User: The target is 7,8-dihydroneopterin aldolase: MEYRIVLSRMEFRALHGCYELERKVGNRFTVDLELTAELGDAAVQDDVRKTVNYLTVYEVVRMQMRITQHTIERVAMNIIEAIYAAFAQVRHVKCTVSKLAPPLGGKLEKVSVVLEK

The starting nanobody, numbered sequentially along its chain, is: QVQLQESGGGLVQAGGSLRLSCAASGGTRRIAIMGWFRQAPGKEREFVAASNLIVDRIYYADSVRGRFTISRDNAKNTVYLEMNSLKPEDTAVYYCAAQVNLGGLGIREEDVDFWGQGTQVTVSS

Folding the sequences together gives this model.
């Protein structure tokens, strides 16, 4: 039996980007995750340590957001890889990384990358 | 199946140092947390130190903080426990422990998936 865990709009200030000023000043980012996982007997046992613990998922994401990368594509890939390394019951991950108000010389609310694996 | 092999135990004088090693072998599952527990005669097994390999965090029991250091060599699937300023109260069998999935960020005895056989550390006065 499969179920979904959704973490919406996790906000971070981080230094991801190619421009020198971005890497010094930083930008606001959001991460959205949808995880598909095997339920197993986790619901029967009522034990958060036997499930995909969403507090632990948040900390995994936070760790990846602290490791500065040049592209948000690499950030999204790193998050997906870390989720699979942390939780054997995860079968699919959809990860959206958004850079808010990107420094493009014009007005843009955000740029987003969506990776699924 | 994952197997844990401890080494480095022995007899040492109070104030001395030892370095324990725990090498993981066998299974193909990635280990999320590795750490050390110890059990003195007539006492319950207690937590010593752990390294969360996913979020790169290290935890110590209050009784060893500042004296013990846990470290890792990912290429060898090995964790080390450097024990300095050893006291007679540190005398125990030290067990390597491994947890393959994260529940919380730390390690609890009941969540350990694999145990080593233990190595004796004896600290004489």
């Amino acid at each position: 039996m499969e179920y979904r865990i959704v973490l919406s709009r996790m906000e971070f200030r981080a230094l991801h980007g190619c421009y020198e000023l971005e890497r010094k000043v930083g930008n606001r980012f959001t991460v959205d995750l949808e995880l598909t996982a095997e339920l197993g007997d986790a619901a029967v046992q009522d034990d958060v340590r036997k499930t995909v613990n969403y507090l632990t998922v948040y900390e995994v994401v936070r760790m990846q957001m602290r490791i500065t990368q040049h592209t948000i594509e690499r950030v999204a890939m790193n998050i997906i890889e870390a989720i699979y390394a942390a939780f054997a019951q995860v079968r699919h991950v959809k990860c959206t990384v958004s850079k808010l108000a990107p420094p493009l010389g014009g007005k843009l609310e955000k740029v987003s990358v969506v990776l699924e694996k | 199946q994952v197997q844990l092999q401890e080494s480095g135990g022995g007899l040492v004088q109070a104030g001395g140092s030892l370095r324990l090693s725990c090498a993981a072998s066998g299974g193909t599952r990635r280990i999320a947390i590795m750490g050390w527990f110890r059990q003195a005669p007539g006492k319950e097994r207690e937590f010593v130190a752990a390294s969360n390999l996913i979020v790169d965090r290290i935890y110590y029991a209050d009784s060893v903080r500042g004296r013990f250091t846990i470290s890792r060599d990912n290429a060898k699937n090995t964790v080390y426990l450097e024990m300095n300023s050893l006291k007679p109260e540190d005398t125990a069998v030290y067990y390597c422990a491994a947890q393959v999935n994260l529940g919380g960020l730390g390690i609890r005895e009941e969540d350990v998936d694999f145990w080593g056989q233990g190595t004796q550390v004896t600290v004489s006065s």

All structures and binding effects discussed here are inferred by computation, not measured.

The first candidate makes R57K, N101V and G104N. Binder R57 forms a salt bridge with target E59, N101 hydrogen-bonds to the target's A88 backbone, and G104 grazes target R49, N53 and T56. What happens?

Model: The set is predicted to be strongly deleterious, so the starting design remains the reference. No reliable binding pose emerges. Valine cannot make asparagine's side-chain hydrogen bond, which may contribute, but the three edits cannot be separated.

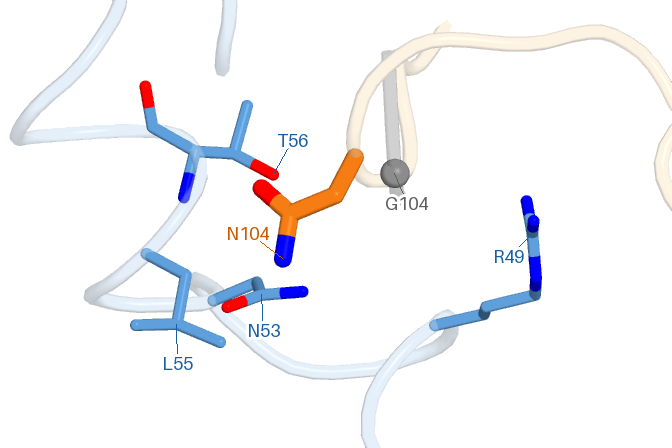
G104N is overlaid on the reference pose near target R49, N53 and T56, with the old side chain gray, the new one orange and target residues blue. Throughout, dashed lines are the polar contacts of just the one model drawn; some don't hold up in repeat predictions, and the text doesn't count them.

User: Next are G103Q, G104S and L105R. The binder's G103 backbone hydrogen-bonds to target N53 and T56, while L105 rests against target E59.

Model: This is a much poorer predicted binder, with no dependable placement. Arginine might seem a natural partner for target E59, but any attraction apparently fails to offset changing three consecutive CDR3 residues.

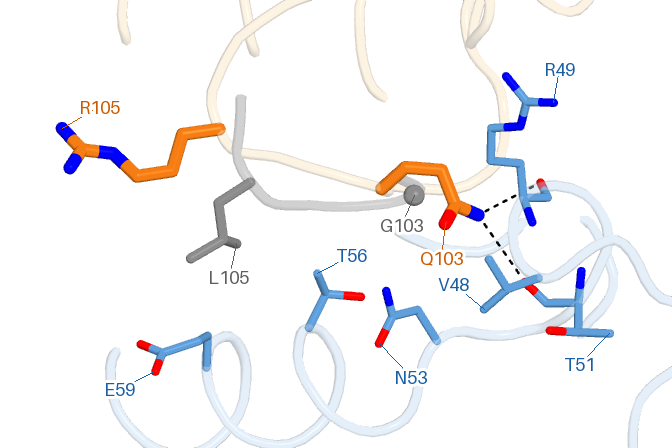
G103Q and L105R are shown with target R49, N53, T56 and E59.

User: What about R29M, V55R, V100R and R108S? Binder V55 sits on target V60 and M63, and R108 lies against target R49. Binder R29 and V100 make only glancing contact.

Model: These are expected to hurt badly, and the pose is unresolved. Removing R108 should ease charge repulsion, but V55R brings a long, charged side chain to a hydrophobic patch, a plausible cost.

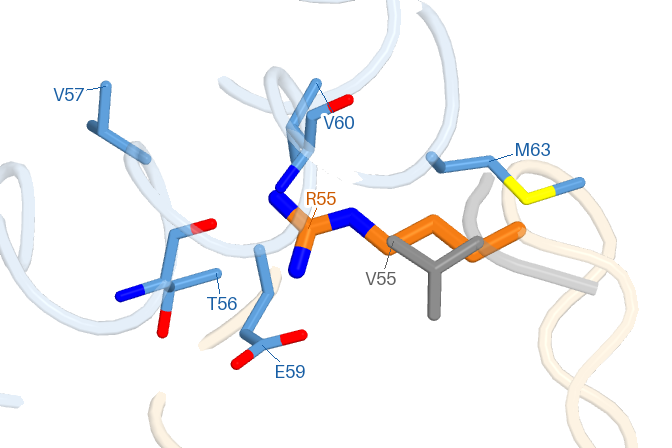
V55R is overlaid on the reference pose beside target V60 and M63.

User: Consider L102F, G104E and R108E. Binder L102 nestles against target T56 and A86, sharing a backbone hydrogen bond with the latter. The other two sit by target R49.

Model: They are predicted to destabilize the complex greatly, leaving no credible pose. Two glutamates could complement target R49, so the bulky phenylalanine is a suspect, though it is not tested alone.

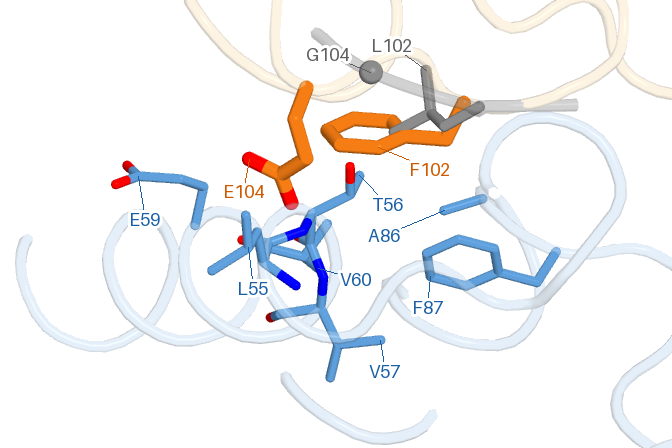
L102F and G104E are overlaid on the reference pose near target T56, V60, A86 and F87.

User: And G103S, G104P, G106F and D111S? Binder G103 bonds to target N53 and T56. Binder G104 and G106 skim target R49, with which D111 forms a salt bridge.

Model: The combination is predicted to be highly deleterious, and its contacts cannot be assigned. It removes a charge partner for target R49, and replacing three glycines, one with proline, may restrict the loop's shape.

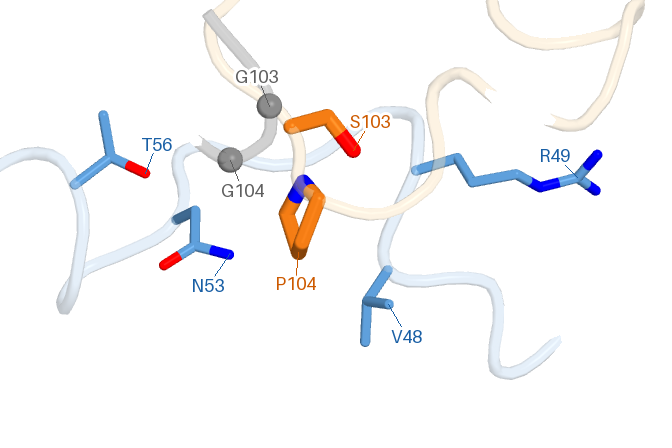
G103S and G104P appear with target R49, N53 and T56.

User: Next come L53F, G103I, G104E and I107L. Binder L53 and I107 have no lasting target contact, while G103 has its backbone bonds and G104 its light contacts.

Model: This is a better predicted binder and becomes the reference, with all four edits. I103 keeps the backbone bonds to target N53 and T56 and adds packing against target R49, which binder E110 now also meets. E104 only brushes the target, and F53 and L107 make no steady contact. Isoleucine covering the hydrocarbon stem of that arginine is a plausible source of the gain.

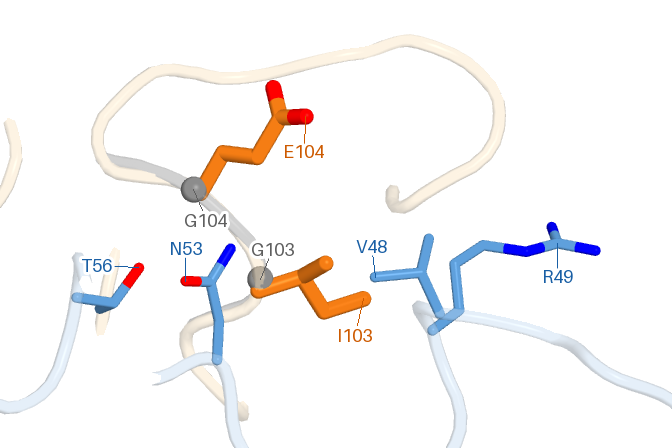
G103I and G104E are shown beside target V48, R49, N53 and T56.

User: How do N101E, L102P and D111R fare? Binder N101 bonds to target A88, L102 contacts target T56, A86 and F87, and D111 now just grazes target R49.

Model: They are expected to hurt severely, with no trustworthy pose. Proline lacks a backbone NH and constrains the chain, which could break the bond to target A86. D111R also places positive charge near target R49.

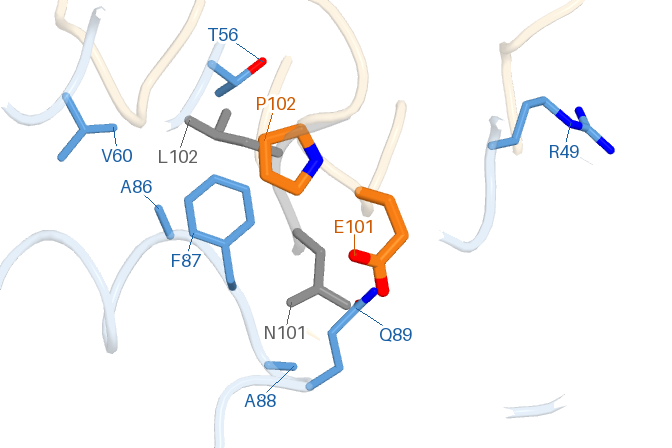
L102P and N101E appear with target T56, A86, F87 and A88.

User: What of A32V and E110Y? Binder A32 has no steady contact, and E110 leans on target R49.

Model: The pair is predicted to be beneficial, and both join the reference. V32 reaches target A86, while Y110 maintains the contact with target R49. Valine may fill a small gap, and an aromatic ring offers arginine a broad face, so either could be responsible.

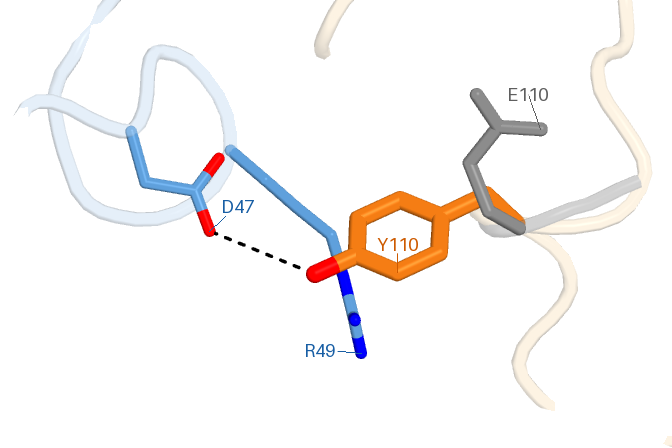
E110Y is shown with target D47 and R49.

User: Now take R29F and I103V. Binder R29 hydrogen-bonds to the backbone of target Y84 and A85 and touches target A88. Binder I103 lies against target R49.

Model: This is a poorer predicted binder. V103 keeps the same kinds of contact as isoleucine, but F29 has no stable partner. Binder V32 loses target A86, although binder R30 gains target A85. Losing R29's hydrogen bonds is a likely cost, though the smaller valine could also matter.

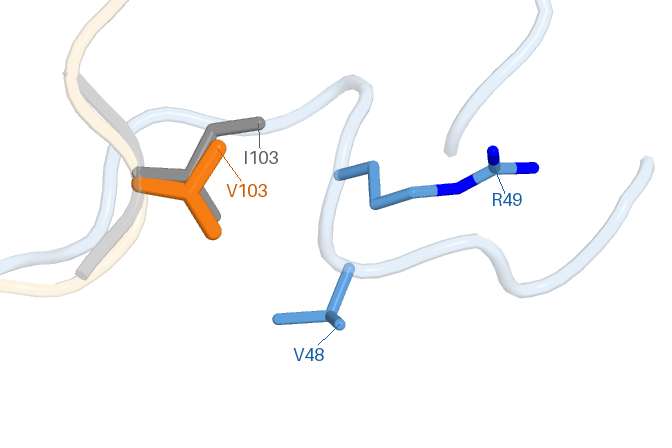
I103V appears beside target V48 and R49.

User: And L102I with L105Y? Binder L102 sits among target T56, A86 and F87, and L105 against target E59.

Model: Together they are predicted to destabilize the complex sharply, and no clear pose results. Isoleucine is as hydrophobic as leucine but branches closer to the backbone, so shape may matter here. Alternatively, tyrosine may be too large.

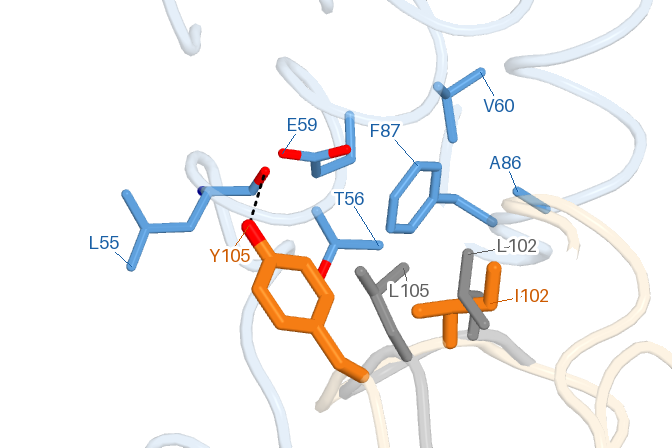
L102I and L105Y are shown with target T56, E59, A86 and F87.

User: The next candidate has V100T, G106N and R108Y. None of these binder positions now touches the target consistently.

Model: These edits are expected to help, and all three enter the reference. Y108 brushes target R49, while T100 and N106 still lack steady contacts. Binder E104, however, gains a salt bridge with target R49. Removing the neighboring positive charge of R108 may favor that pairing, or the loop may settle differently.

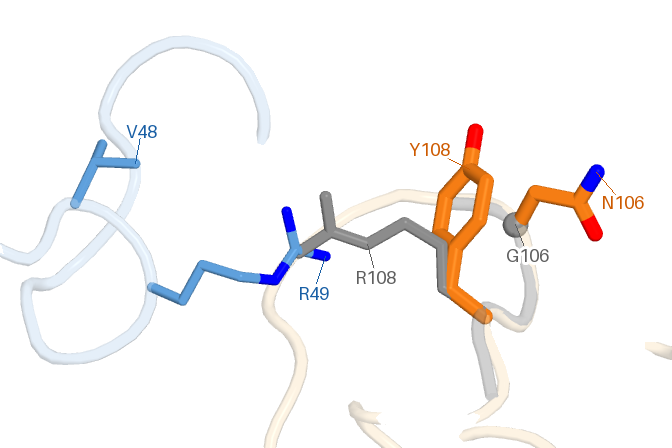
R108Y and G106N appear with target V48 and R49.

User: What about R29I, V55I, L102F and E104L? Binder R29 bonds to target A85, V55 contacts target E59, V60 and M63, L102 meets target A86 and F87, and E104 pairs with target R49.

Model: The result is a far poorer predicted binder without a settled pose. The hydrophobic replacements cannot supply R29's hydrogen bond or E104's salt bridge, and phenylalanine may again crowd its site.

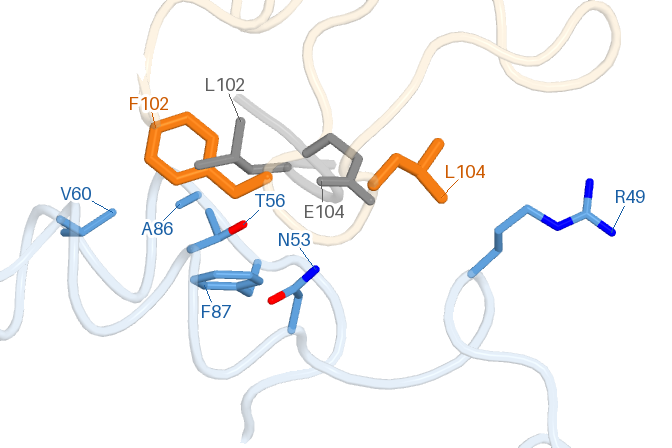
L102F and E104L are shown with target R49, T56, A86 and F87.

User: Another combines V55I, N101I, L102F and E104G. Binder N101 hydrogen-bonds to target A88 and Q89, and the others have the contacts just described.

Model: It is predicted to be very deleterious, again with no reliable placement. Keeping binder R29 is not enough, perhaps because the polar groups at 101 and 104 disappear while position 102 grows.

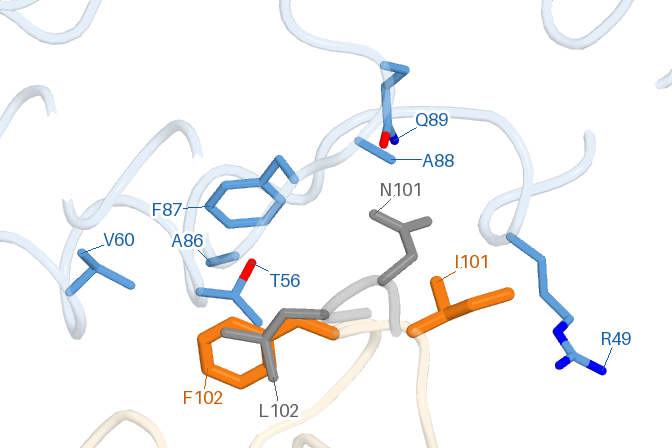
L102F and N101I appear near target A86, F87, A88 and Q89.

User: Suppose the edits are I103G, E104G and Y110D. All three binder residues currently lie against target R49.

Model: They are expected to hurt, although a pose persists. D110 forms a salt bridge with target R49, but those from binder positions 104 and 111 vanish. G103 retains only its backbone bond to target T56, and binder V32 and V55 lose target A86 and M63, respectively. One new charge pair apparently cannot replace a close-fitting cluster around the arginine.

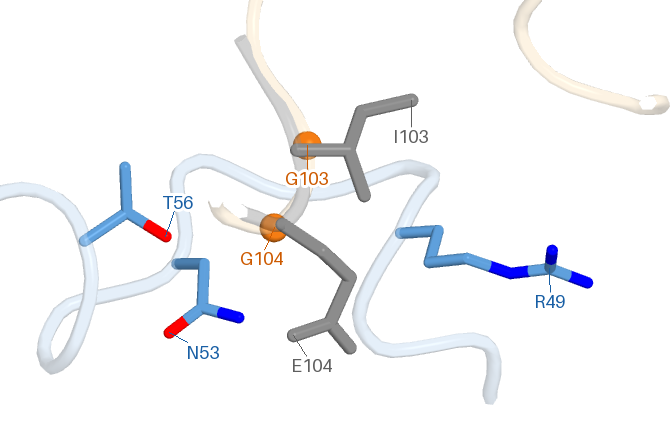
I103G and E104G are shown with target R49, N53 and T56.

User: How about N52S, N101I, L102F and Y110D? Binder N52 has no lasting contact, N101 and L102 engage the target stretch from A86 to Q89, and Y110 rests on target R49.

Model: Predicted binding is much poorer, and the pose is uncertain. N101I and L102F recur from an earlier large loss, which casts suspicion on them without distinguishing between them.

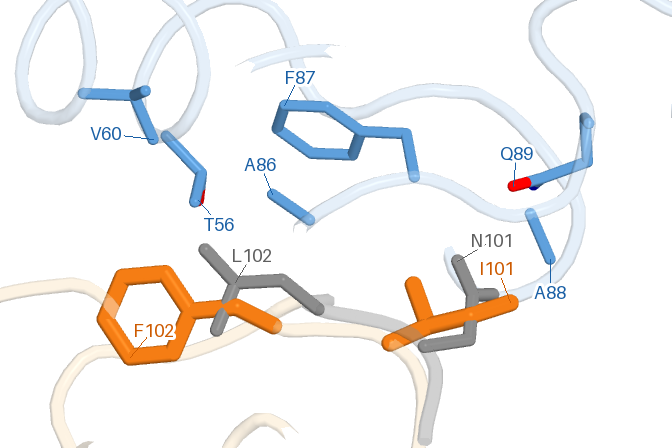
L102F and N101I are overlaid on the reference pose by target A86, F87, A88 and Q89.

User: Next are R29Y, I54D, N101M and Y110L. Binder I54 covers target V60, A85 and A86. Binder R29 and N101 bond to the target backbone, and Y110 meets target R49.

Model: These are predicted to destabilize the complex heavily, with no convincing pose. Burying aspartate against nonpolar residues is probably costly, and methionine cannot reproduce asparagine's hydrogen bonds.

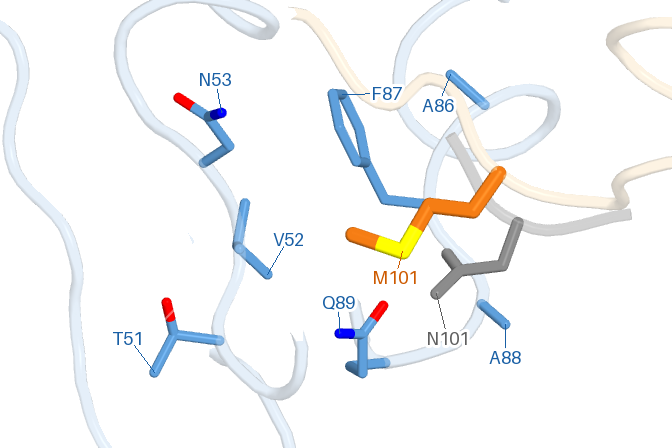
N101M is overlaid on the reference pose near target F87, A88 and Q89.

User: And V32S, I54V and L105I? Binder V32 touches target A86, I54 spans target V60, A85 and A86, and L105 contacts target E59.

Model: Modest as they look, they are expected to hurt greatly. S32 scarcely reaches target A86, V54 loses target A85, and binder V55 slips off target M63, while I105 still meets target E59. Trimming side chains at this hydrophobic patch probably loosens the fit, though L105I may contribute.

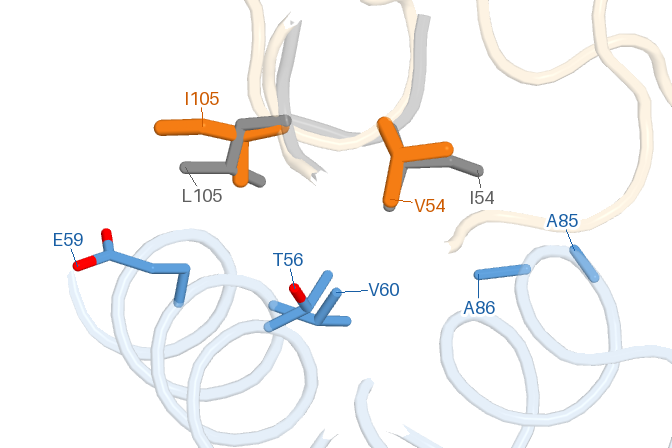
I54V and L105I appear with target E59, V60, A85 and A86.

User: What happens with I54D, R57K, T100I and N101D? Binder I54 sits on that patch, R57 pairs with target E59, T100 has no steady contact, and N101 bonds to target A88 and Q89.

Model: This candidate is predicted to be strongly deleterious and cannot be placed reliably. Aspartate resembles asparagine in shape but cannot donate its side-chain hydrogen bonds, and I54D again brings charge to a nonpolar surface. Either could explain the loss.

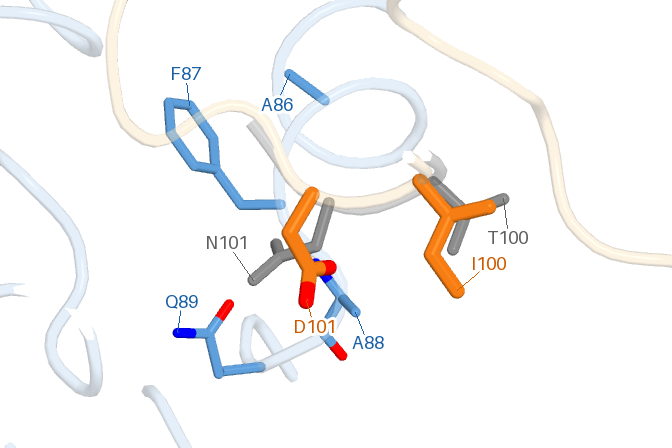
N101D and T100I are overlaid on the reference pose beside target A86, A88 and Q89.

User: Which design is best overall?

Model: The last reference, carrying A32V, L53F, V100T, G103I, G104E, G106N, I107L, R108Y and E110Y, is a far better predicted binder than the start, with moderate confidence in its modelled interface.

Its sequence is: QVQLQESGGGLVQAGGSLRLSCAASGGTRRIVIMGWFRQAPGKEREFVAASNFIVDRIYYADSVRGRFTISRDNAKNTVYLEMNSLKPEDTAVYYCAAQTNLIELNLYEYDVDFWGQGTQVTVSS

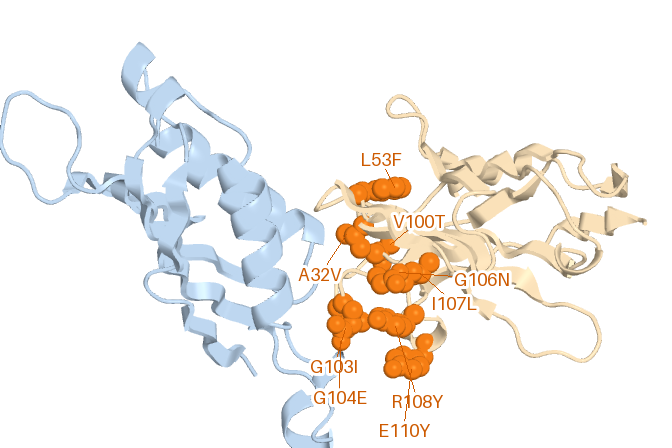
The whole final complex shows the target in pale blue and the binder in pale orange, with side chains that differ from the start as orange spheres.

User: So what does this target want from a binder?

Model: The predictions favor surrounding target R49 with both packing and negative charge, supplied by binder I103 and Y110 together with E104 and D111. The binder backbone at 103 also bonds to target N53 and T56.

The target's nonpolar surface at V60, M63, A85, A86 and F87 suits closely fitted aliphatic side chains: binder V32, I54, V55 and L102. Around it, the models favor hydrogen-bond donors at binder R29 and N101, with R57 and L105 meeting target E59.

They argue against charge at binder 54 or 55, smaller side chains at 32 and 54, and stripping the contacts around target R49. Every candidate that replaces binder N101, L102 or L105 is a much poorer predicted binder, so these are sensible to keep. Because the edits always come in groups, each single-position preference remains an inference.